# Side-chain swaps in a minibinder against HNT1

An isoleucine on a loop, flanked by an aspartate and a proline, marked the binding site on the target, adenosine 5'-monophosphoramidase HNT1. A short helix and neighbouring loops supplied more hydrophobic side chains, with charged ones among them.

Target sequence: MAANCIFCKIIKGDIPSMKVFESDKTLAFLDINPLSYGHTLIIPKHHGAKLTDIPEEHLTELLPIASRIAKASGAADYNILQNNGRLAHQEVDHVHFHMIPKPNEKEGLGIQWPQQKVEKERLQKLVEEIKSKM

Starting minibinder, 67 residues: QMSKFEEALEKEKDNPNMRKLLLNFKVFGGEVNIFKVMREDFGVDPDEFFKEYGFTKEEIEELKKLQ

The two are predicted to dock like this:
């Protein structure tokens, strides 16, 4: 898995990147095929395909760092996005957060919001199911 | 060379790690040891890879000189 992971190669320094932040647990670098100017990736150095595969200690600083990068970039509107699995549009099997500036209607992330109808009783049952497994 | 790279990028859409390696090489040039990464990490013969996308032997040697 890690042997064919492009992000692991970037972390090791085998492949260059335009780095904006680095710690012992985290690397952030510009996306070189951005959706908008300033599109940045923030990733744990610990390899795992999905968010649930990463030990919590390697996750704790990611959103704070993403927030700092968004502020430093000067983006007024932006998305923070993390995809898990091919159906959720994850292409590289290494957890990565996107900070994607939304400078206008055309540039940045395009989102569809196809809402579903769900009965109140099913939602209430779902609350109890989730709480029971927390 | 750029046209051939763009064709490779399109055809490698189902191989995200390879596609991102090619993009990285396009941006960083010789700072990426693309031959070594393909051979040692991806298990791909880089000479055959580039030949398959229409690079001539001379063009492949020029790419190697960037390493």
């Amino acid at each position: 898995m890690a042997a064919n992971c492009i992000f692991c190669k970037i972390i090791k320094g085998d492949i260059p990147s335009m780095k904006v932040f680095e710690s012992d647990k985290t690397l952030a670098f510009l996306d070189i095929n951005p959706l908008s100017y300033g599109h940045t990736l923030i990733i744990p150095k610990h390899h795992g395909a999905k968010l649930t595969d990463i030990p919590e200690e390697h996750l704790t600083e990611l959103l704070p760092i993403a927030s700092r990068i968004a502020k430093a970039s000067g983006a007024a509107d932006y998305n923070i996005l993390q995809n898990n699995g091919r159906l959720a549009h994850q292409e590289v099997d290494h957890v990565h957060f996107h900070m994607i500036p939304k400078p206008n209607e055309k540039e940045g992330l395009g989102i569809q919001w196809p809402q579903q109808k769900v009965e109140k009783e099913r939602l209430q049952k779902l609350v109890e199911e989730i709480k029971s497994k927390m | 060379q750029m046209s051939k790279f763009e064709e490779a990028l399109e055809k490698e859409k189902d191989n995200p790690n390879m596609r991102k390696l090619l993009l990285n090489f396009k941006v960083f040039g010789g700072e990426v040891n693309i031959f070594k990464v393909m051979r040692e990490d991806f298990g791909v013969d880089p000479d055959e890879f580039f030949k398959e996308y229409g690079f001539t032997k001379e063009e492949i040697e020029e790419l190697k000189k960037l390493q």

All structures and outcomes here were predicted by a model, and none was checked at the bench.

That isoleucine, target I15, initially met binder L21, N24 and V37. The binder's second helix made most of the contacts, from N17, which hydrogen-bonded to the backbone of target N4 and I6, to F28, which lay on target P16, S17 and M18. A loop and the third helix completed the interface. Each step was made on the current lead, the best design up to that point, and compared with it.

## Step 1: K20->A

With K20->A, in the second helix, predicted binding stayed about the same. The lysine had rested against target I6 and V92, whereas alanine reached only I6, and binder V37 slipped off target I15. Apparently the lysine's charge and length brought little net benefit.

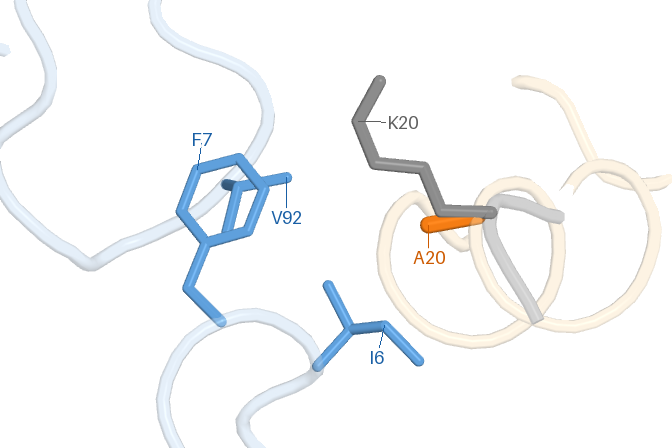
K20->A near target I6, F7 and V92, with the old side chain in gray, the new one in orange and target residues in blue. Only one of the repeated predictions is pictured each time, with dashes for its possible hydrogen bonds; the discussion ignores those that don't recur across predictions.

## Step 2: F28->Y

The swap F28->Y was predicted to bind about as well as the start. Tyrosine kept target P16 and M18 and exchanged S17 for I32. Target I15 gained binder V32 but lost V37, and binder N24 lost its hydrogen bond to the target P16 backbone. These changes may have roughly cancelled.

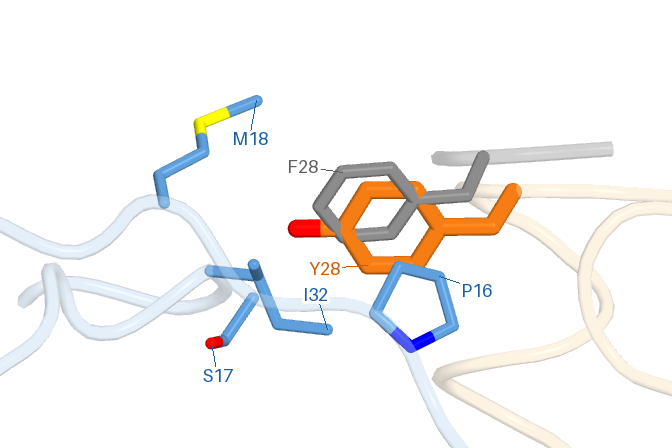
F28->Y beside target P16, S17, M18 and I32.

## Step 3: V37->M

In the third helix, V37->M made no real difference to predicted binding. Methionine retained valine's contact with target I15 and extended to D14, while binder N24 again lost its hydrogen bond. Reaching an aspartate probably offered a nonpolar side chain little.

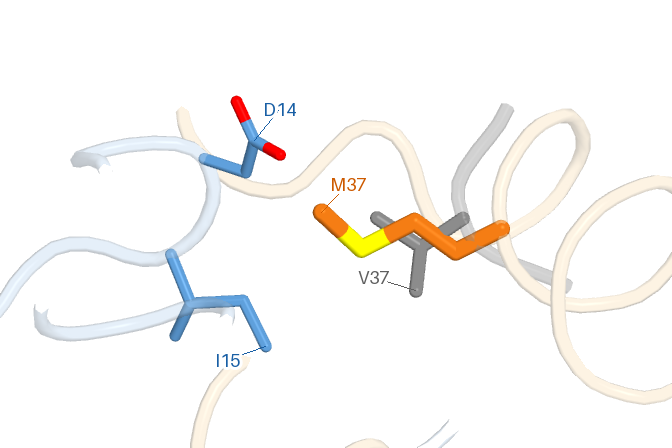
V37->M with target D14 and I15.

## Step 4: R19->H

Predicted binding held level with R19->H. The arginine, on the second helix, had only grazed target N33 and E91, and histidine made no lasting contact, suggesting a peripheral position. Elsewhere, binder K20 picked up target F7, binder N17 stopped packing against target N4, and binder N24 lost its hydrogen bond.

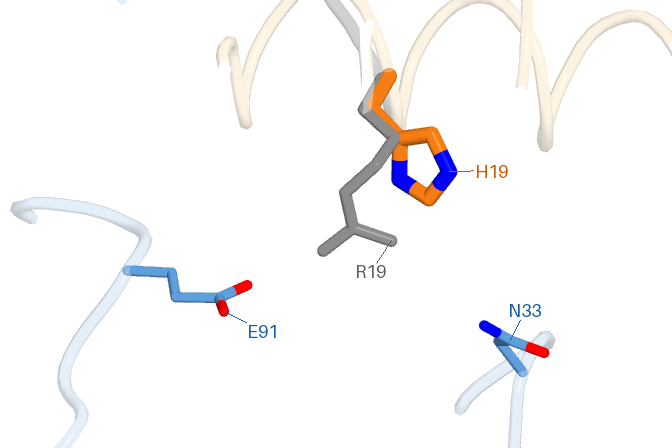
R19->H near target N33 and E91.

## Step 5: E31->L and V32->T

Together, the loop swaps E31->L and V32->T were predicted to weaken binding greatly. Binder E31 had brushed target P16 and V32 had packed against it, but the variant could not be placed reliably. Losing an acid or putting a hydroxyl against the proline could each have been costly.

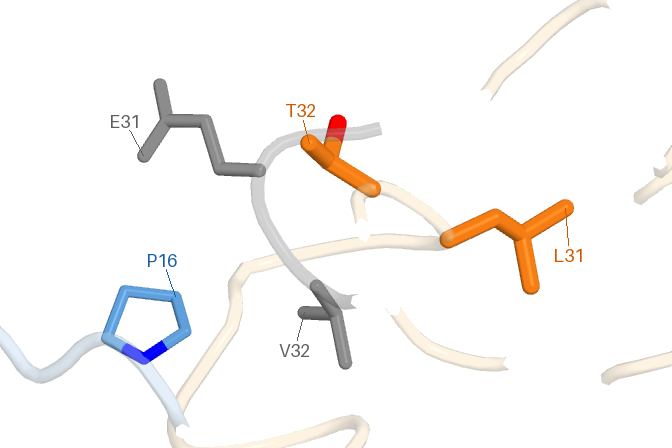
E31->L and V32->T near target P16, with the variant laid onto the earlier design's pose.

## Step 6: P16->K and E31->M

The design carrying P16->K and E31->M was predicted to bind far worse. The binder's own P16, early in the second helix, had sat against target E91, while binder E31 lay at the fringe of target P16. No dependable binding geometry emerged, and this step alone could not apportion the loss.

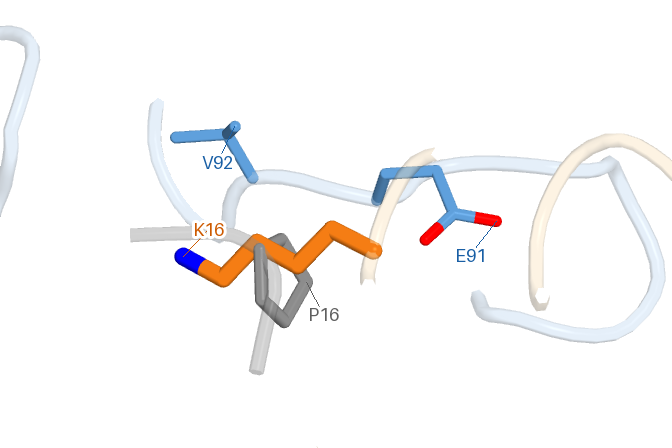
The binder's P16->K swap with target E91 and V92.

## Step 7: P16->K

On its own, P16->K was predicted to weaken binding. A lysine near target E91 might have formed a salt bridge, yet the binder's placement became uncertain. Proline's rigidity may have helped set up the start of the helix, next to binder N17. The loss was smaller than in step 6, suggesting that E31->M had added harm there.

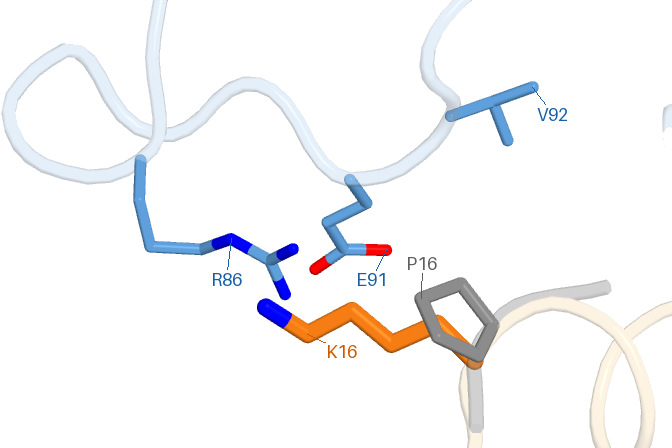
P16->K among target R86, E91 and V92.

## Step 8: N24->Y and E31->D

Combining N24->Y with E31->D was predicted to strengthen binding, and this design replaced the start as the current lead. Asparagine had touched target I15 and hydrogen-bonded to the P16 backbone. Tyrosine gave up that bond and spread across target I10, I15 and I32, although binder V37 lost touch with I15.

Binder D31, like the glutamate before it, only skimmed target P16. An aromatic ring settling among isoleucines was therefore the likelier source of the gain, but neither swap was tried alone.

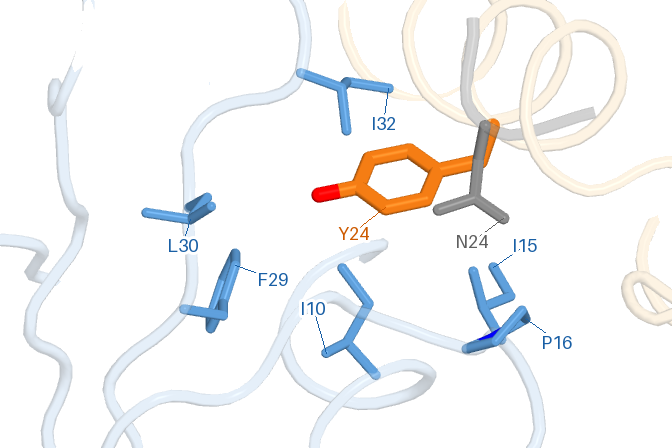
N24->Y with target I10, I15, P16, F29, L30 and I32.

## Step 9: V37->I

The V37->I variant was predicted to bind better and was carried forward. In the current lead, valine had no stable contact with the target; isoleucine, one carbon larger, reached target K9 and I15. It probably filled a small gap between I15 and the aliphatic stem of the lysine. Methionine had brought no gain here, so shape may have mattered, though that swap was made on a different background.

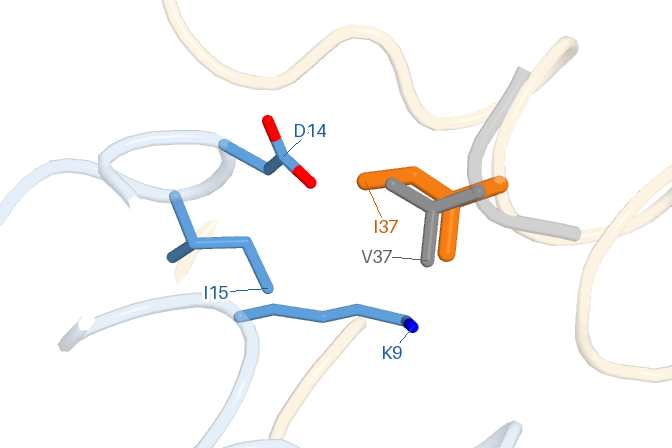
V37->I beside target K9, D14 and I15.

## Step 10: V27->L and F42->H

A large drop in predicted binding followed V27->L with F42->H. Binder V27, on the second helix, had leaned on target I32, and F42, on the third, on target N4. The variant had no trustworthy pose, so crowding by leucine and the greater polarity of histidine both remained possible causes.

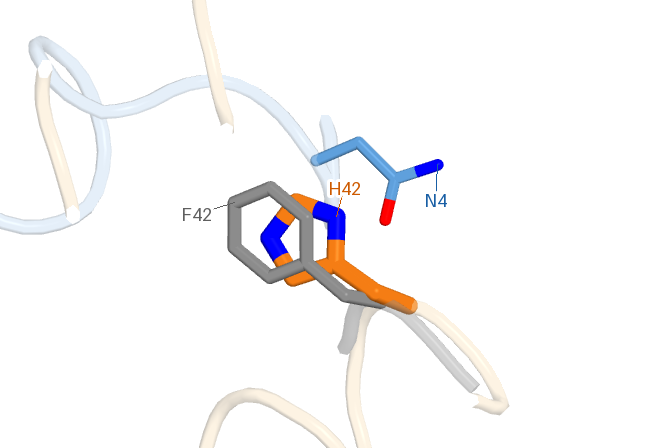
F42->H next to target N4.

## Step 11: F28->Y

Tried on the current lead, F28->Y left predicted binding essentially unchanged and was not kept. Tyrosine held target P16 and M18 but let go of S17, as in step 2. The ring seemed to do the work, with no net help from the hydroxyl.

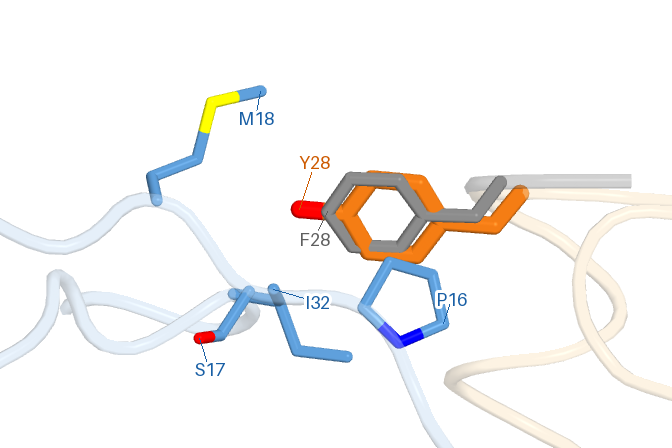
F28->Y with target P16, S17, M18 and I32.

## Step 12: L23->F

L23->F was predicted to weaken binding severely. Leucine had fitted against target I32 and N33 from the second helix, and with phenylalanine the model found no convincing arrangement. A larger, rigid ring may have kept the helix from seating, though there were no reliable contacts to confirm it.

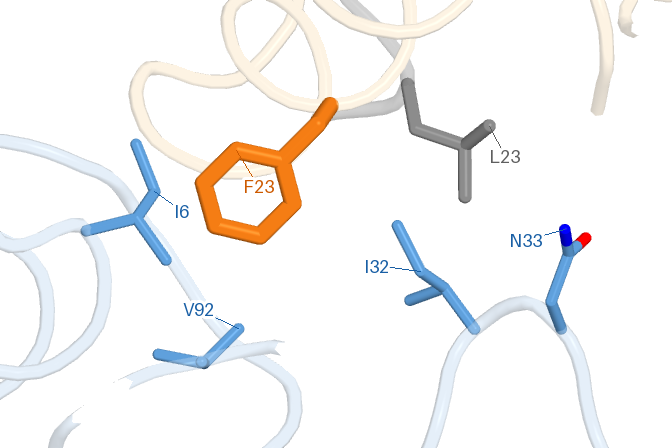
L23->F near target I6, I32, N33 and V92, with the variant laid onto the earlier design's pose.

## Step 13: K20->L

With K20->L the design was predicted to bind better, and it became the current lead. Lysine had contacted target I6 and V92; leucine kept I6 and took up F7, its neighbour on the target helix. This fitted step 1: alanine had suggested that the lysine was dispensable, and leucine presumably added the nonpolar surface that alanine was too small to offer.

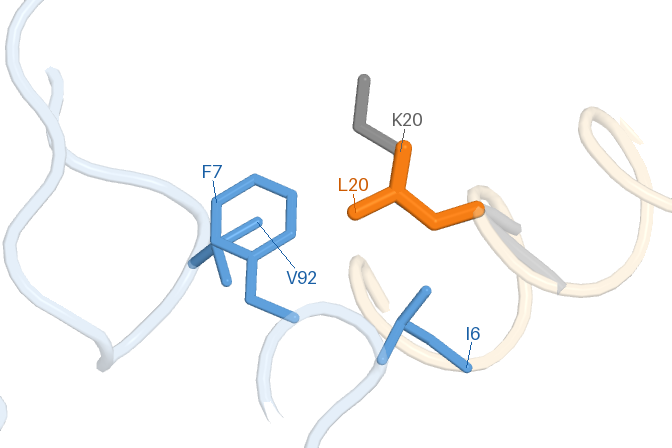
K20->L beside target I6, F7 and V92.

## Step 14: L21->R

One position along, L21->R gave a design predicted to bind much worse. Leucine had packed against target I6, and the arginine variant could not be positioned with confidence. Pressing a charged group against an isoleucine would probably strip away its water without supplying a partner.

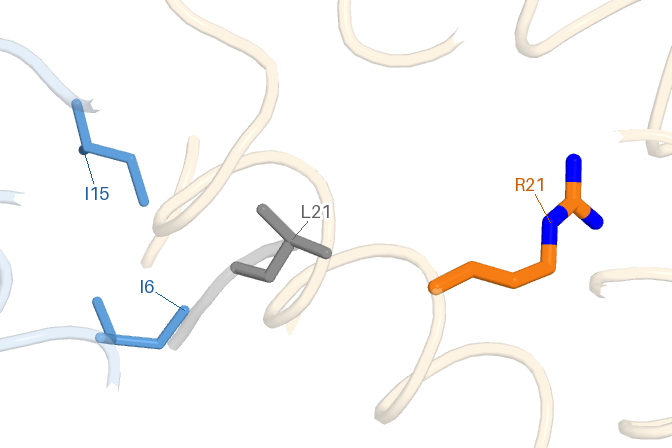
L21->R near target I6 and I15, with the variant laid onto the earlier design's pose.

## Step 15: F28->W

F28->W was predicted to leave binding much as it was, so phenylalanine stayed. Tryptophan covered the same target residues, P16, S17 and M18. With tyrosine also tolerated, this stretch of loop appeared to accept different aromatic rings without rewarding extra size.

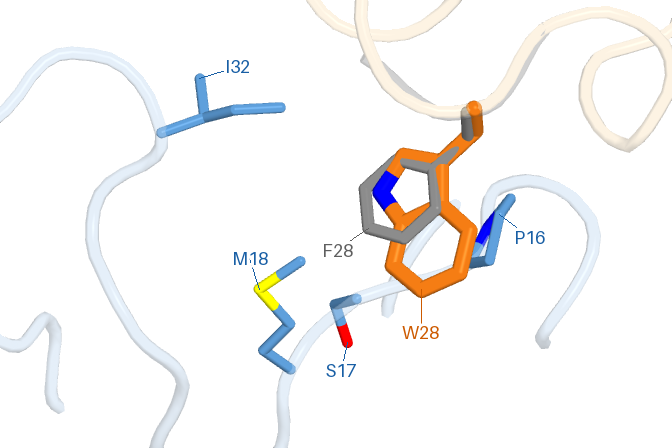
F28->W with target P16, S17, M18 and I32.

## Step 16: F28->R and V32->L

Pairing F28->R with V32->L was predicted to weaken binding sharply. Phenylalanine had covered target P16 through M18, and valine had met target I15 and P16. Both swaps thus altered the packing around the same proline, and no reliable pose remained. The loss of the ring, the added charge or the bulkier loop residue could have been responsible.

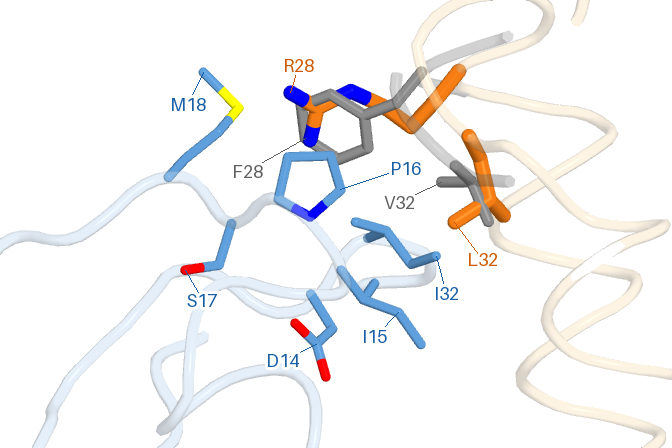
F28->R and V32->L with target D14, I15, P16, S17, M18 and I32.

## Step 17: D41->Y

The third-helix variant D41->Y was predicted to bind worse. Aspartate had touched target A3 and K9 and formed a salt bridge with the lysine. Tyrosine still lay against K9 and hydrogen-bonded to target D14, but that apparently did not replace the charge pair. Binder N17, L20 and I37 also lost their packing against target N4, F7 and K9, respectively.

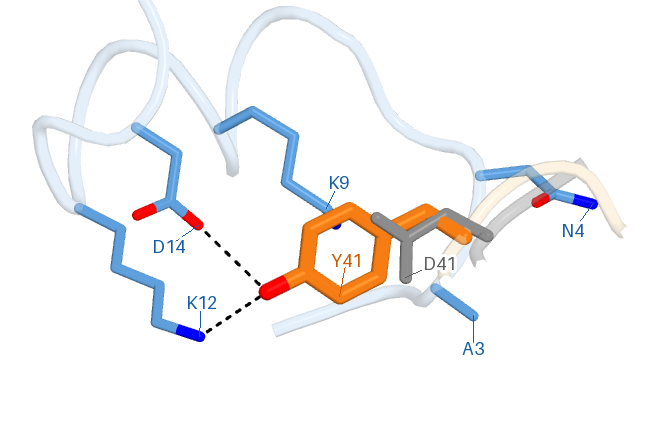
D41->Y among target A3, N4, K9, K12 and D14.

## Step 18: D31->W

Back in the binder's loop, D31->W was predicted to weaken binding. Aspartate had only brushed target D14 and P16. Tryptophan packed more fully against P16, but binder V27 came away from target I32. Every variant with a hydrophobic residue at position 31 had fared worse, so an acid may have suited the loop's shape or its exposure to water.

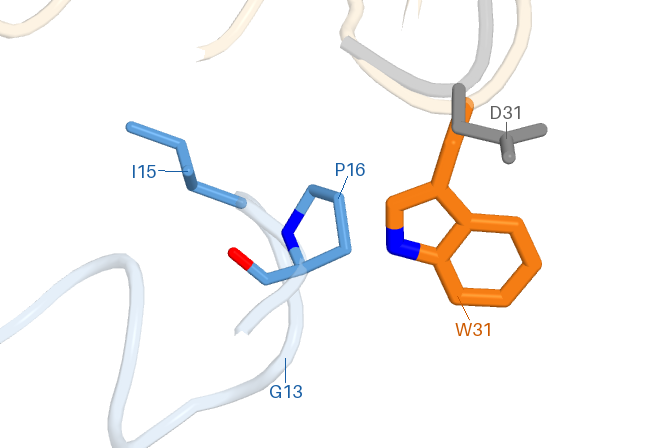
D31->W near target G13, I15 and P16.

## Step 19: F42->D

After F42->D, the design was predicted to bind worse. Phenylalanine had rested on target N4 and I6, whereas the short, charged aspartate held no persistent contact. Packing was also lost between binder N17 and target N4, and between binder L20 and target F7. The ring may have steadied this whole end of the interface.

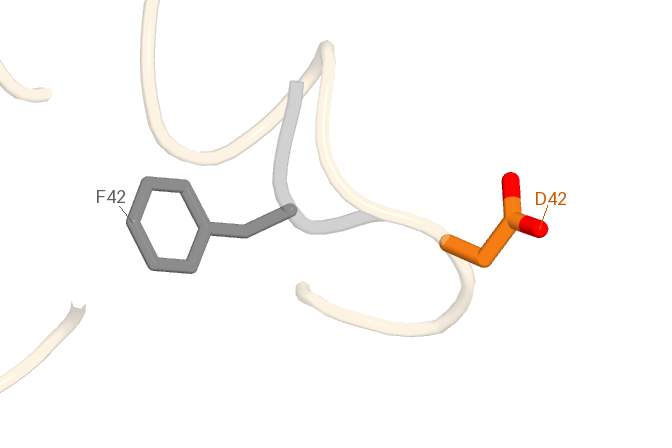
F42->D, with the old binder laid onto the new pose and no target residue close enough to be drawn.

## The final design

The best design was that of step 13, carrying K20->L, N24->Y, E31->D and V37->I. It was predicted to bind far better than the start, and its interface was modelled with confidence.

Final sequence: QMSKFEEALEKEKDNPNMRLLLLYFKVFGGDVNIFKIMREDFGVDPDEFFKEYGFTKEEIEELKKLQ

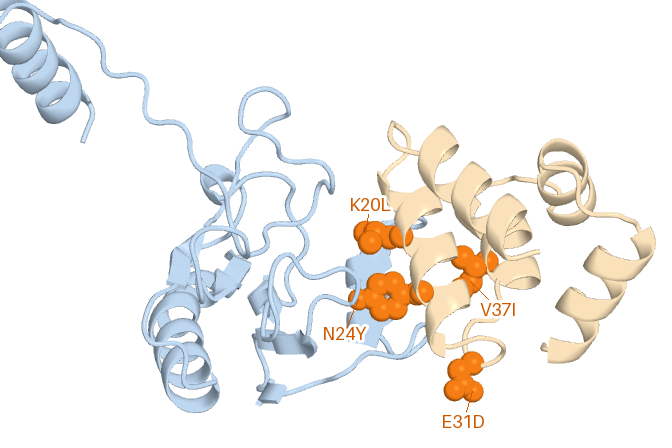
The final complex, with the target in pale blue, the binder in pale orange and the side chains that differ from the start as orange spheres.

## What this target wants from a binder

The predictions favored well-fitted hydrophobic side chains over target I6, F7, I10, I15 and I32. On the binder's second helix, that meant leucines at 20, 21 and 23, valine at 27, and tyrosine at 24, whose gain came jointly with D31. Position 28 took phenylalanine, tyrosine or tryptophan about equally against target P16 and M18. Binder V32 and I37 extended the packing around target I15, and F42 covered target N4 and I6.

Around this patch, the favored designs kept binder P16 against target E91, an acid at 31, and D41 paired with target K9. Binder N17 hydrogen-bonded to the target backbone, though it was never varied.

The predictions disfavored lysine at binder position 16, arginine at 21, phenylalanine at 23, tryptophan at 31, tyrosine at 41 and aspartate at 42. Swaps at 27 and 32, like arginine at 28 and histidine at 42, fared badly but were tried only in pairs, so their separate costs remained unknown. Overall, predicted binding improved with added packing around the target's isoleucines, provided the side chains fitted and the salt bridge was kept.